# Swapping residues in a nanobody against uracil phosphoribosyltransferase

The target is uracil phosphoribosyltransferase (UMP pyrophosphorylase) from Corallinophycidae.

Target sequence: MKLNIHILSHPIIQYLSSITKEKNLQSNIKNHTLKQLGLFLLYETMRNWLTTHKLTIKTINEHKSITIIDSKESYTIITNTNNNLSLIQELQYLLPKCDINFIPIKILDSINISSLNQIIEIINPYQKIIIISHNINTKYMLKLMLYLTDINNVKIQQIRLIAINCTTENLISISKTYPKLNVYTTGIEKNKKTP

Starting nanobody, numbered sequentially along the chain: EVQLVESGGGLVQPGRSLTLSCAASGFDLDDSVMGWYRQAPGKQRELVAAIIDDITVYADSVKGRFTISRDNAKNSIYLQMNSLRPEDTALYYCALRQGPYASSDDRPYYYWGQGTQVTVSS

This is the structural model for those sequences.
């Protein structure tokens, strides 16, 4: 069984990803680099999801045509830590109907299904869901996928996972139960067993 | 052919315990998503507990009182129900998702048992 794995090999994405791994990087430089990386990750991940329309507006001088993102679709971003805030901070301004949900690992372990329903609004079957994190925590991901797909009947095609880094073990574990999930990453590491 | 057989239901007094079991046949439980659902009269079927590998999820109303477990050697899952309340009265169904997406439309498809009745009353 296979995941749909997309390694984002663009040189700018690879460069920014490597900067975020520097141990001694100043906090403000790291946060700035994460903002840039978040925009490029969204850019690459959303390539086939976004639709646009032209809108004619009337100004004092003339009619002008502008391009807008289709507002009939809605987007839900889910992330597991406030440390990912820089990664997703600018995304809400790019997407016209975007809801951002911070669900830490500890909260997911303690929150039951009805509590998650209050935090994550799943409005329609065409809602697009982006799960984004620095690394994959397999237990967290499997619980979240269970909630979205098996409990709330979200189609797996409505979900895209973005992980800056992941391990072969992460991907194998997810693929056993959710083999058609689209996963976007900057790189895959082998033989890591840490959460 | 997948078959799910629930057992262990019955009439009990409030505060007592029951264990439900679900024996699965026609499929290996490894890598399957299994769960217990319940439906009270006039209400929609609701999740009680689910298990995938060693990861469990519980409804808020049962968390801390109910425990789902799996025995792969017996091809069975269990629901230990402690401190039962009248609100727990319902028909309890075992559910199995055979394979991650058995249908071509990429939605989860569940097999359901016939259900076992749990009644909690004085």
């Amino acid at each position: 069984m296979k995941l749909n794995i997309h390694i984002l090999s663009h040189p700018i994405i690879q460069y920014l990803s490597s900067i975020t791994k520097e141990k001694n990087l100043q906090s403000n430089i790291k946060n700035h680099t994460l903002k840039q990386l978040g925009l490029f990750l969204l850019y690459e991940t959303m390539r086939n999801w976004l639709t646009t329309h032209k809108l004619t507006i009337k100004t004092i001088n003339e009619h002008k045509s502008i391009t807008i993102i289709d507002s009939k679709e809605s987007y839900t971003i889910i992330t597991n830590t406030n440390n990912n805030l820089s990664l997703i901070q600018e995304l809400q301004y790019l997407l016209p109907k975007c809801d951002i949900n911070f669900i830490p690992i500890k909260i997911l372990d303690s929150i039951n299904i009805s509590s998650l329903n209050q935090i994550i609004e799943i409005i329609n079957p065409y809602q697009k869901i982006i799960i984004i994190s620095h690394n994959i925590n397999t237990k967290y991901m499997l619980k979240l996928m269970l909630y979205l797909t098996d409990i709330n009947n979200v189609k797996i095609q409505q979900i895209r996972l973005i992980a800056i880094n992941c391990t072969t073990e992460n991907l194998i574990s997810i693929s056993k139960t959710y083999p058609k999930l689209n996963v976007y990453t900057t790189g895959i590491e082998k033989n890591k067993k840490t959460p | 052919e997948v078959q799910l057989v629930e057992s262990g239901g019955g009439l009990v007094q409030p505060g007592r315990s029951l264990t439900l079991s679900c024996a699965a046949s026609g499929f290996d439980l490894d890598d399957s998503v299994m769960g217990w659902y319940r439906q009270a009269p006039g209400k929609q079927r609701e999740l009680v507990a689910a298990i995938i590998d060693d990861i469990t999820v519980y409804a808020d109303s049962v968390k801390g009182r109910f425990t789902i477990s799996r025995d792969n050697a017996k091809n069975s899952i269990y629901l230990q129900m402690n401190s039962l309340r009248p609100e727990d009265t319902a028909l309890y169904y075992c559910a199995l998702r055979q394979g991650p997406y058995a249908s071509s439309d990429d939605r989860p498809y569940y097999y359901w048992g016939q259900g076992t009745q749990v009644t909690v009353s004085s």

Every structure and binding effect described here is a computational prediction, not a measurement.

## 1. I55R

Q: The binder's Ile55, in CDR2, rests against the target's Lys139, Leu142 and Lys143. What does arginine do there?

A: The mutant is expected to be a much weaker binder than the start, which remains the incumbent. No reliable pose emerges, plausibly because a positive charge is unwelcome beside those lysines.

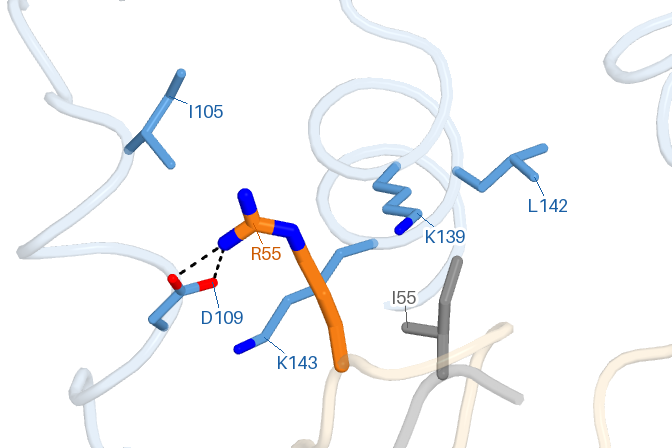
I55R near target Lys139, Leu142 and Lys143, with the old side chain gray, the new one orange and target residues blue. These views use one predicted model apiece and draw its polar contacts as dashes; the description keeps to bonds found in a majority of the models.

## 2. P100Y

Q: Pro100, in CDR3, lies against the target's Met1 and Pro179. What if it becomes tyrosine?

A: A much stronger binder is expected, and it becomes the incumbent. Tyr100 itself makes no lasting contact, but binder Arg97 gains a hydrogen bond to target Tyr178, binder Asp106 pairs backbones with target Ile156, and binder Val33 meets target Thr177. Removing proline may let the loop settle better.

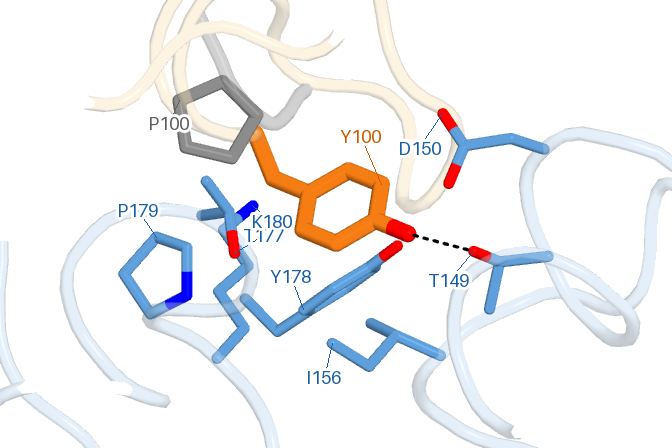
P100Y with target Ile156, Tyr178 and Pro179.

## 3. D106P

Q: Besides that backbone bond, Asp106 touches the target's Gln157 and forms a salt bridge with its Lys180. How does proline compare?

A: This should be a much weaker binder, and it cannot be placed with confidence. Proline lacks both the charge and a backbone NH, and may also distort the loop.

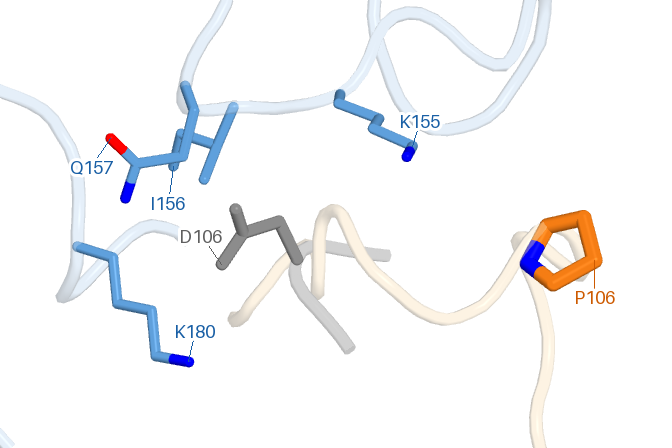
D106P laid onto the incumbent's pose, with target Ile156, Gln157 and Lys180.

## 4. G99I

Q: CDR3's Gly99 only grazes the target's Thr177 and Pro179. What comes of giving it an isoleucine side chain?

A: The prediction is a much weaker binder. Ile99 still only skims the surface, while the binder's Arg97 loses target Tyr178 and its Val33 loses target Thr177. The loop may need glycine's flexibility.

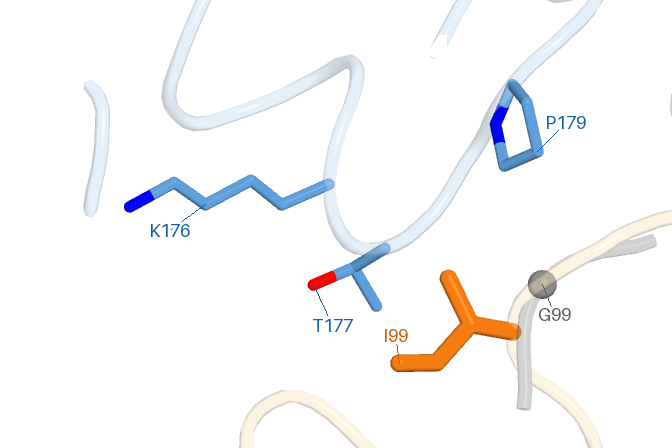
G99I with target Lys176, Thr177 and Pro179.

## 5. D105R

Q: Asp105, in CDR3, brushes the target's Lys155. What happens when its charge is reversed?

A: The mutant is expected to bind much more weakly. Arg105 finds no steady partner, and the same links to target Tyr178 and Thr177 disappear. Repulsion from nearby target lysines could be displacing the loop.

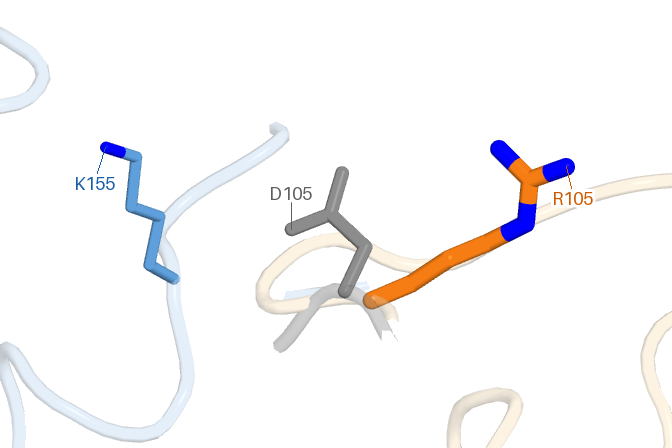
D105R beside target Lys155.

## 6. I52K, Y58F and Y110N

Q: In CDR2, Ile52 leans on target Thr177 and Tyr58 grazes target Ile113. CDR3's Tyr110 hydrogen-bonds to target Asp150. What if all three change?

A: A much weaker binder is predicted, with no dependable pose. Lysine near the target's Leu142 and Leu146 may be costly, though no swap is tested alone.

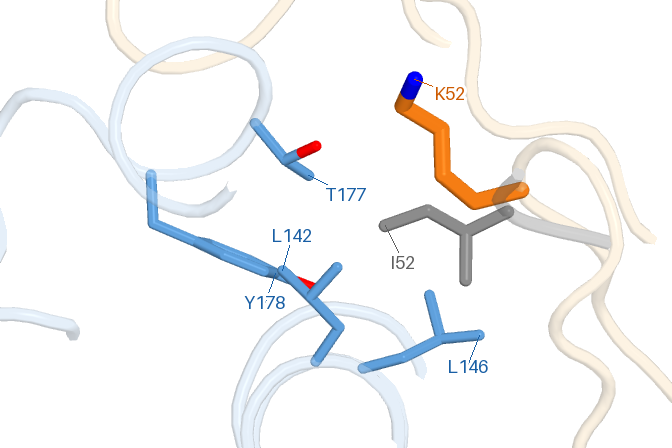
I52K with target Leu142, Leu146 and Thr177.

## 7. D105S

Q: What if Asp105, at the edge of target Lys155, becomes a small, neutral serine?

A: It is expected to be a weaker binder. Ser105 just reaches target Lys180, binder Asp106 loses its salt bridge to that lysine, and binder Arg97 lets go of target Tyr178. The penalty is milder than with arginine, suggesting that negative charge suits this spot.

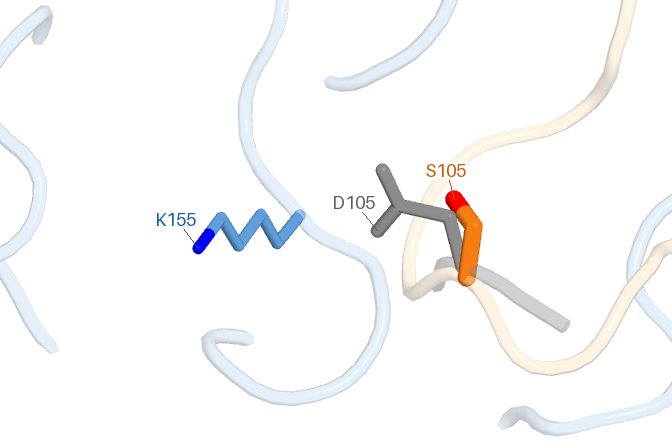
D105S beside target Lys155.

## 8. S32A, R97T and Y101L

Q: CDR1's Ser32 has no regular partner. In CDR3, Arg97 bonds with target Asp150, Thr177 and Tyr178, and Tyr101 sits on target Pro179. How do these swaps fare together?

A: The mutant should be a much weaker binder, and its placement is uncertain. Losing arginine's salt bridge and hydrogen bonds is a likely cause, but the other swaps may contribute.

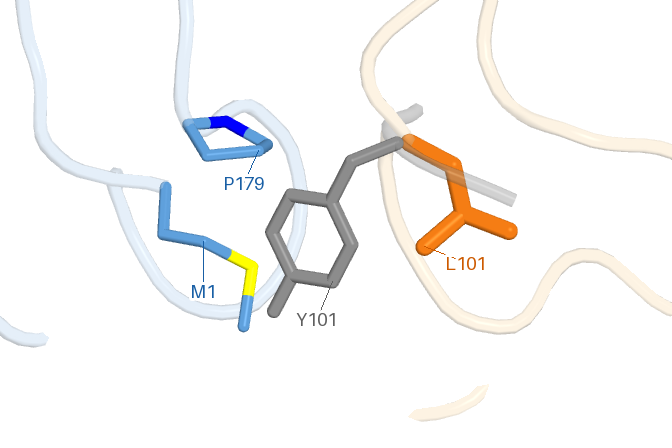
Y101L with target Met1 and Pro179.

## 9. I52L, I55Y and Y58W

Q: These CDR2 positions meet the target at Thr177, at the Lys139, Leu142 and Lys143 patch, and faintly at Ile113, respectively. What do a leucine and two larger aromatics do?

A: Binding is predicted to be much weaker. Leu52 keeps target Thr177 and Trp58 pairs backbones with target Ile113, but Tyr55 misses target Lys143, and binder Asp54 loses its salt bridge to target Lys139. The added bulk may fit poorly.

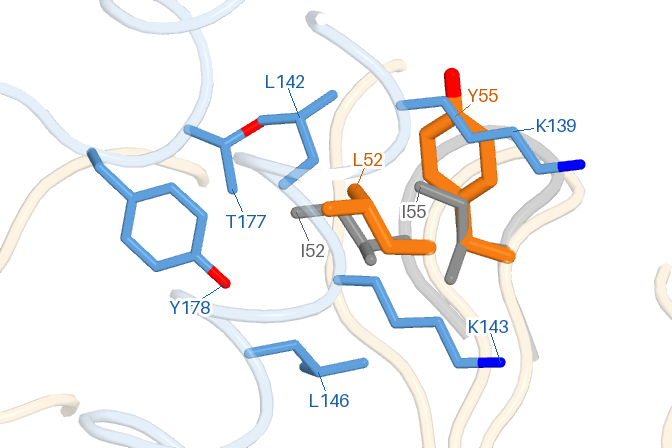
I55Y and I52L with target Lys139, Leu142, Lys143 and Thr177.

## 10. V57A, Y101L and D106P

Q: CDR2's Val57 nestles among the target's Ile113, Lys143, Leu146 and Ile151. What if it shrinks while Tyr101 (on target Pro179) and Asp106 (bonded to target Ile156 and Lys180) also change?

A: The expected result is a much weaker binder, without a convincing pose. D106P was already damaging alone, so this says little about the other swaps.

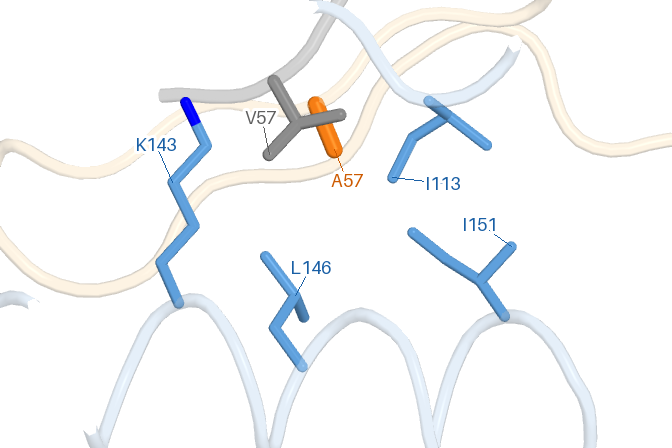
V57A among target Ile113, Lys143, Leu146 and Ile151.

## 11. R97Q, D105N and D106R

Q: Arg97 pairs with target Asp150, Asp105 skims target Lys155, and Asp106 pairs with target Lys180. What follows from changing these CDR3 charges?

A: This is expected to be a much weaker binder. No trustworthy pose is found, perhaps because the salt bridges are gone and Arg106 would face lysines.

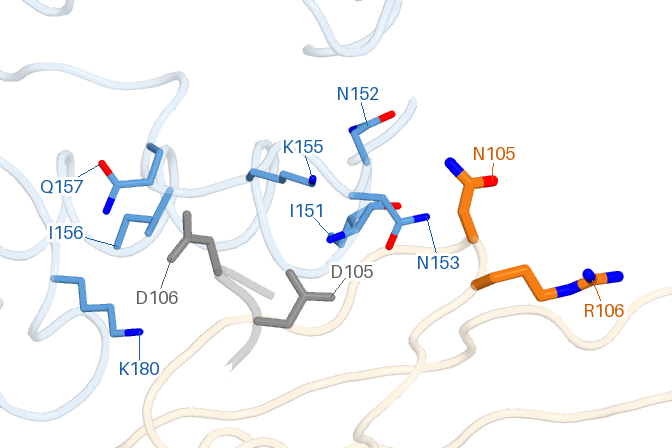
D106R and D105N laid onto the incumbent's pose, with target Lys155, Gln157 and Lys180.

## 12. Y58L, Y101D and R107N

Q: Tyr58 lightly meets target Ile113, Tyr101 covers target Pro179, and CDR3's Arg107 lies along target Lys155. How do smaller side chains compare?

A: They are predicted to give a much weaker binder. Leu58 and Asn107 make only glancing contact, and Asp101 has no stable partner. CDR3 also loses hydrogen bonds to target Tyr178 and Ile156, so removing the ring at 101 may help unseat the loop.

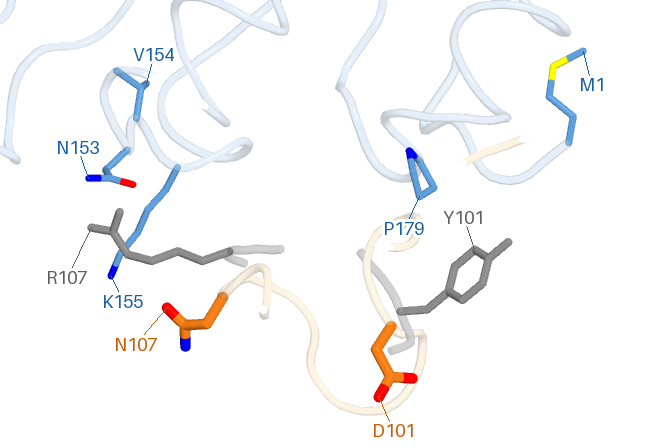
Y101D and R107N with target Lys155 and Pro179.

## 13. I52L, Y58F and Y110E

Q: Ile52 touches target Thr177, Tyr58 brushes target Ile113, and Tyr110 bonds to target Asp150. What about leucine, phenylalanine and glutamate here?

A: The mutant is expected to be a stronger binder and becomes the incumbent, retaining P100Y. The pose shifts: Leu52 now reaches target Leu142 and Leu146 as well as Thr177, Phe58 grazes target Tyr147 and Ile151, and Glu110 has no steady contact. Binder Val33 also meets target Leu146. Better hydrophobic packing is a plausible reason, but no single swap can take the credit.

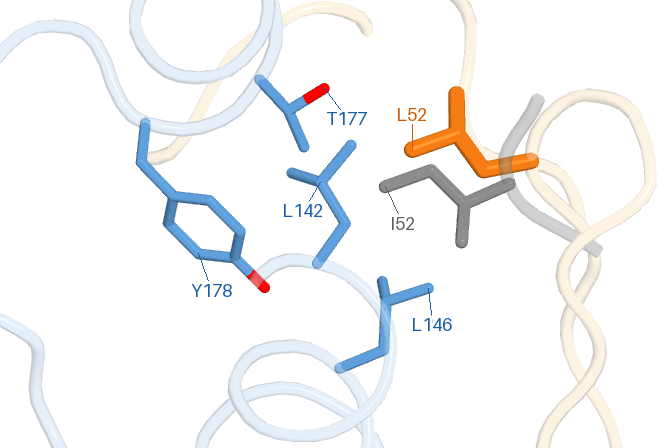
I52L with target Leu142, Leu146 and Thr177.

## 14. R97F

Q: Arg97 still forms a salt bridge with the target's Asp150 and hydrogen bonds with its Tyr178 and Thr177 backbone. What does phenylalanine do?

A: A much weaker binder is expected, with no settled pose. This lone swap points to arginine's polar interactions, which a phenyl ring cannot reproduce.

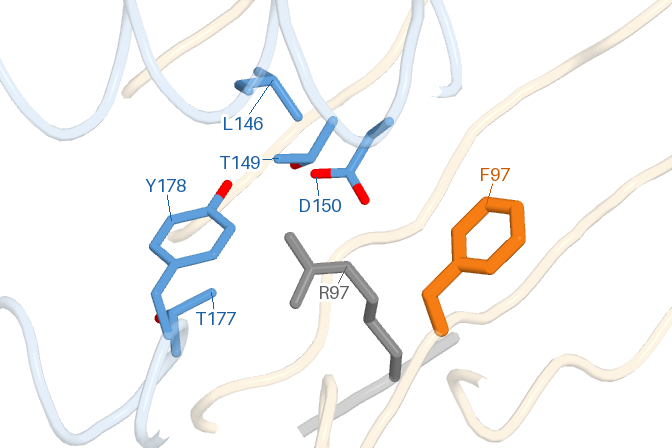
R97F with target Asp150, Thr177 and Tyr178.

## 15. F58Y, Q98K and Y100S

Q: Phe58 skims target Tyr147 and Ile151, and CDR3's Gln98 skims target Lys176 and Thr177. Tyr100 now presses against the target's Thr149, Ile156 and Tyr178 and bonds to its backbone at Val154 and Thr177. What if all three are swapped?

A: Predicted binding is about the same, and the incumbent stays. Tyr58 keeps the light contacts, Lys98 has no steady ones, and Ser100 merely brushes target Pro179. The contacts do not explain why giving up so much costs so little.

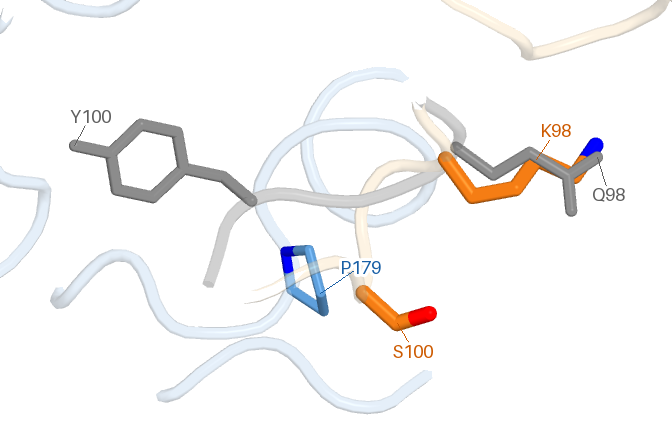
Y100S and Q98K near target Pro179, with the old binder laid onto the new pose.

## 16. D31K, I55V and Y100L

Q: CDR1's Asp31 forms a salt bridge with target Lys176, Ile55 rests on target Lys139, Leu142 and Lys143, and Tyr100 on target Thr149, Ile156 and Tyr178. How does this combination fare?

A: It should bind much more weakly, and it cannot be reliably positioned. Placing Lys31 opposite a target lysine is a reasonable suspect, though not isolated.

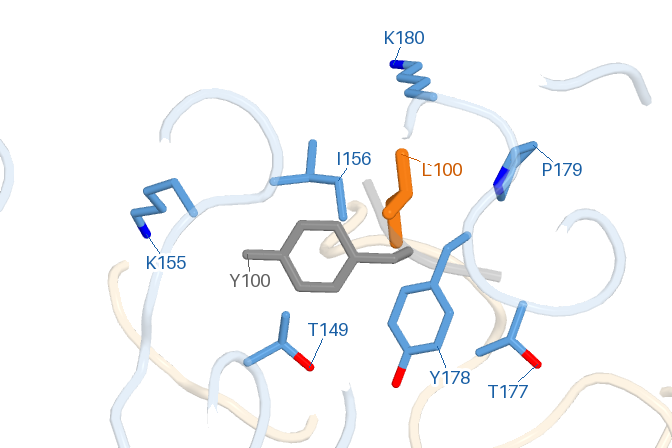
Y100L with target Thr149, Ile156 and Tyr178.

## 17. R97H, Y100E and Y109H

Q: In CDR3, Arg97 and Tyr109 both engage target Asp150, while Tyr100 lies against target Thr149, Ile156 and Tyr178. What do two histidines and a glutamate bring?

A: The mutant is expected to be a much weaker binder and has no clear pose. Histidine, shorter and mostly neutral, probably holds Asp150 poorly, and Glu100 may repel it.

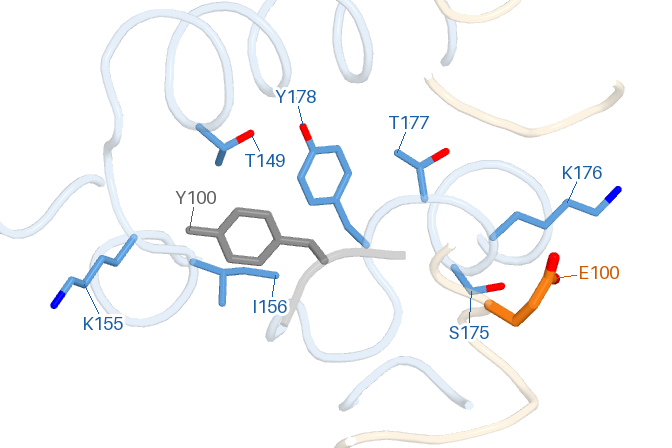
Y100E laid onto the incumbent's pose, with target Thr149, Ile156 and Tyr178.

## What this target wants

The best design is mutant 13, carrying I52L, Y58F, P100Y and Y110E. It is expected to be a much stronger binder than the start.

Final sequence: EVQLVESGGGLVQPGRSLTLSCAASGFDLDDSVMGWYRQAPGKQRELVAAILDDITVFADSVKGRFTISRDNAKNSIYLQMNSLRPEDTALYYCALRQGYYASSDDRPYEYWGQGTQVTVSS

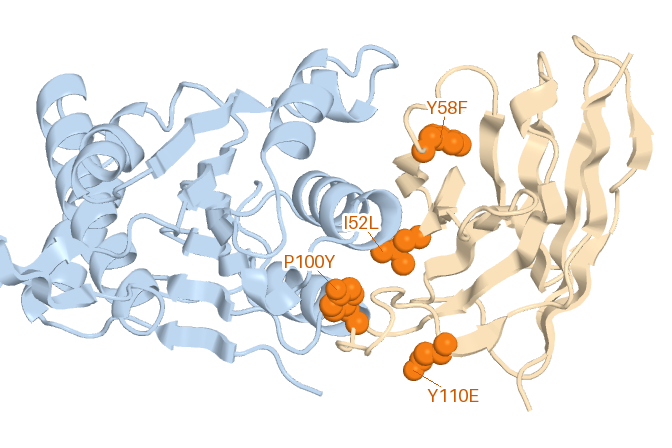
The final complex, with the target pale blue, the binder pale orange and side chains that differ from the start as orange spheres.

The predictions favor medium-sized aliphatic side chains in CDR2, with Leu52, Ile55 and Val57 covering the target helix around Leu142, Leu146 and Ile151. In CDR3 they favor Arg97, which ties together target Asp150, Thr177 and Tyr178. Binder Tyr109 on target Asp150 and binder Tyr101 on target Pro179 add support, though neither was tested alone. At binder position 100, leaving proline behind may matter more than gaining tyrosine, since a mutant with serine held level.

Around this core, the predictions favor acids facing the target's lysines: binder Asp31, Asp54 and Asp106 pair with Lys176, Lys139 and Lys155, respectively, and Asp105 is best kept too. In the binder, they argue against arginine at 55 or 105, bulk at Gly99, proline at 106 and replacing Arg97.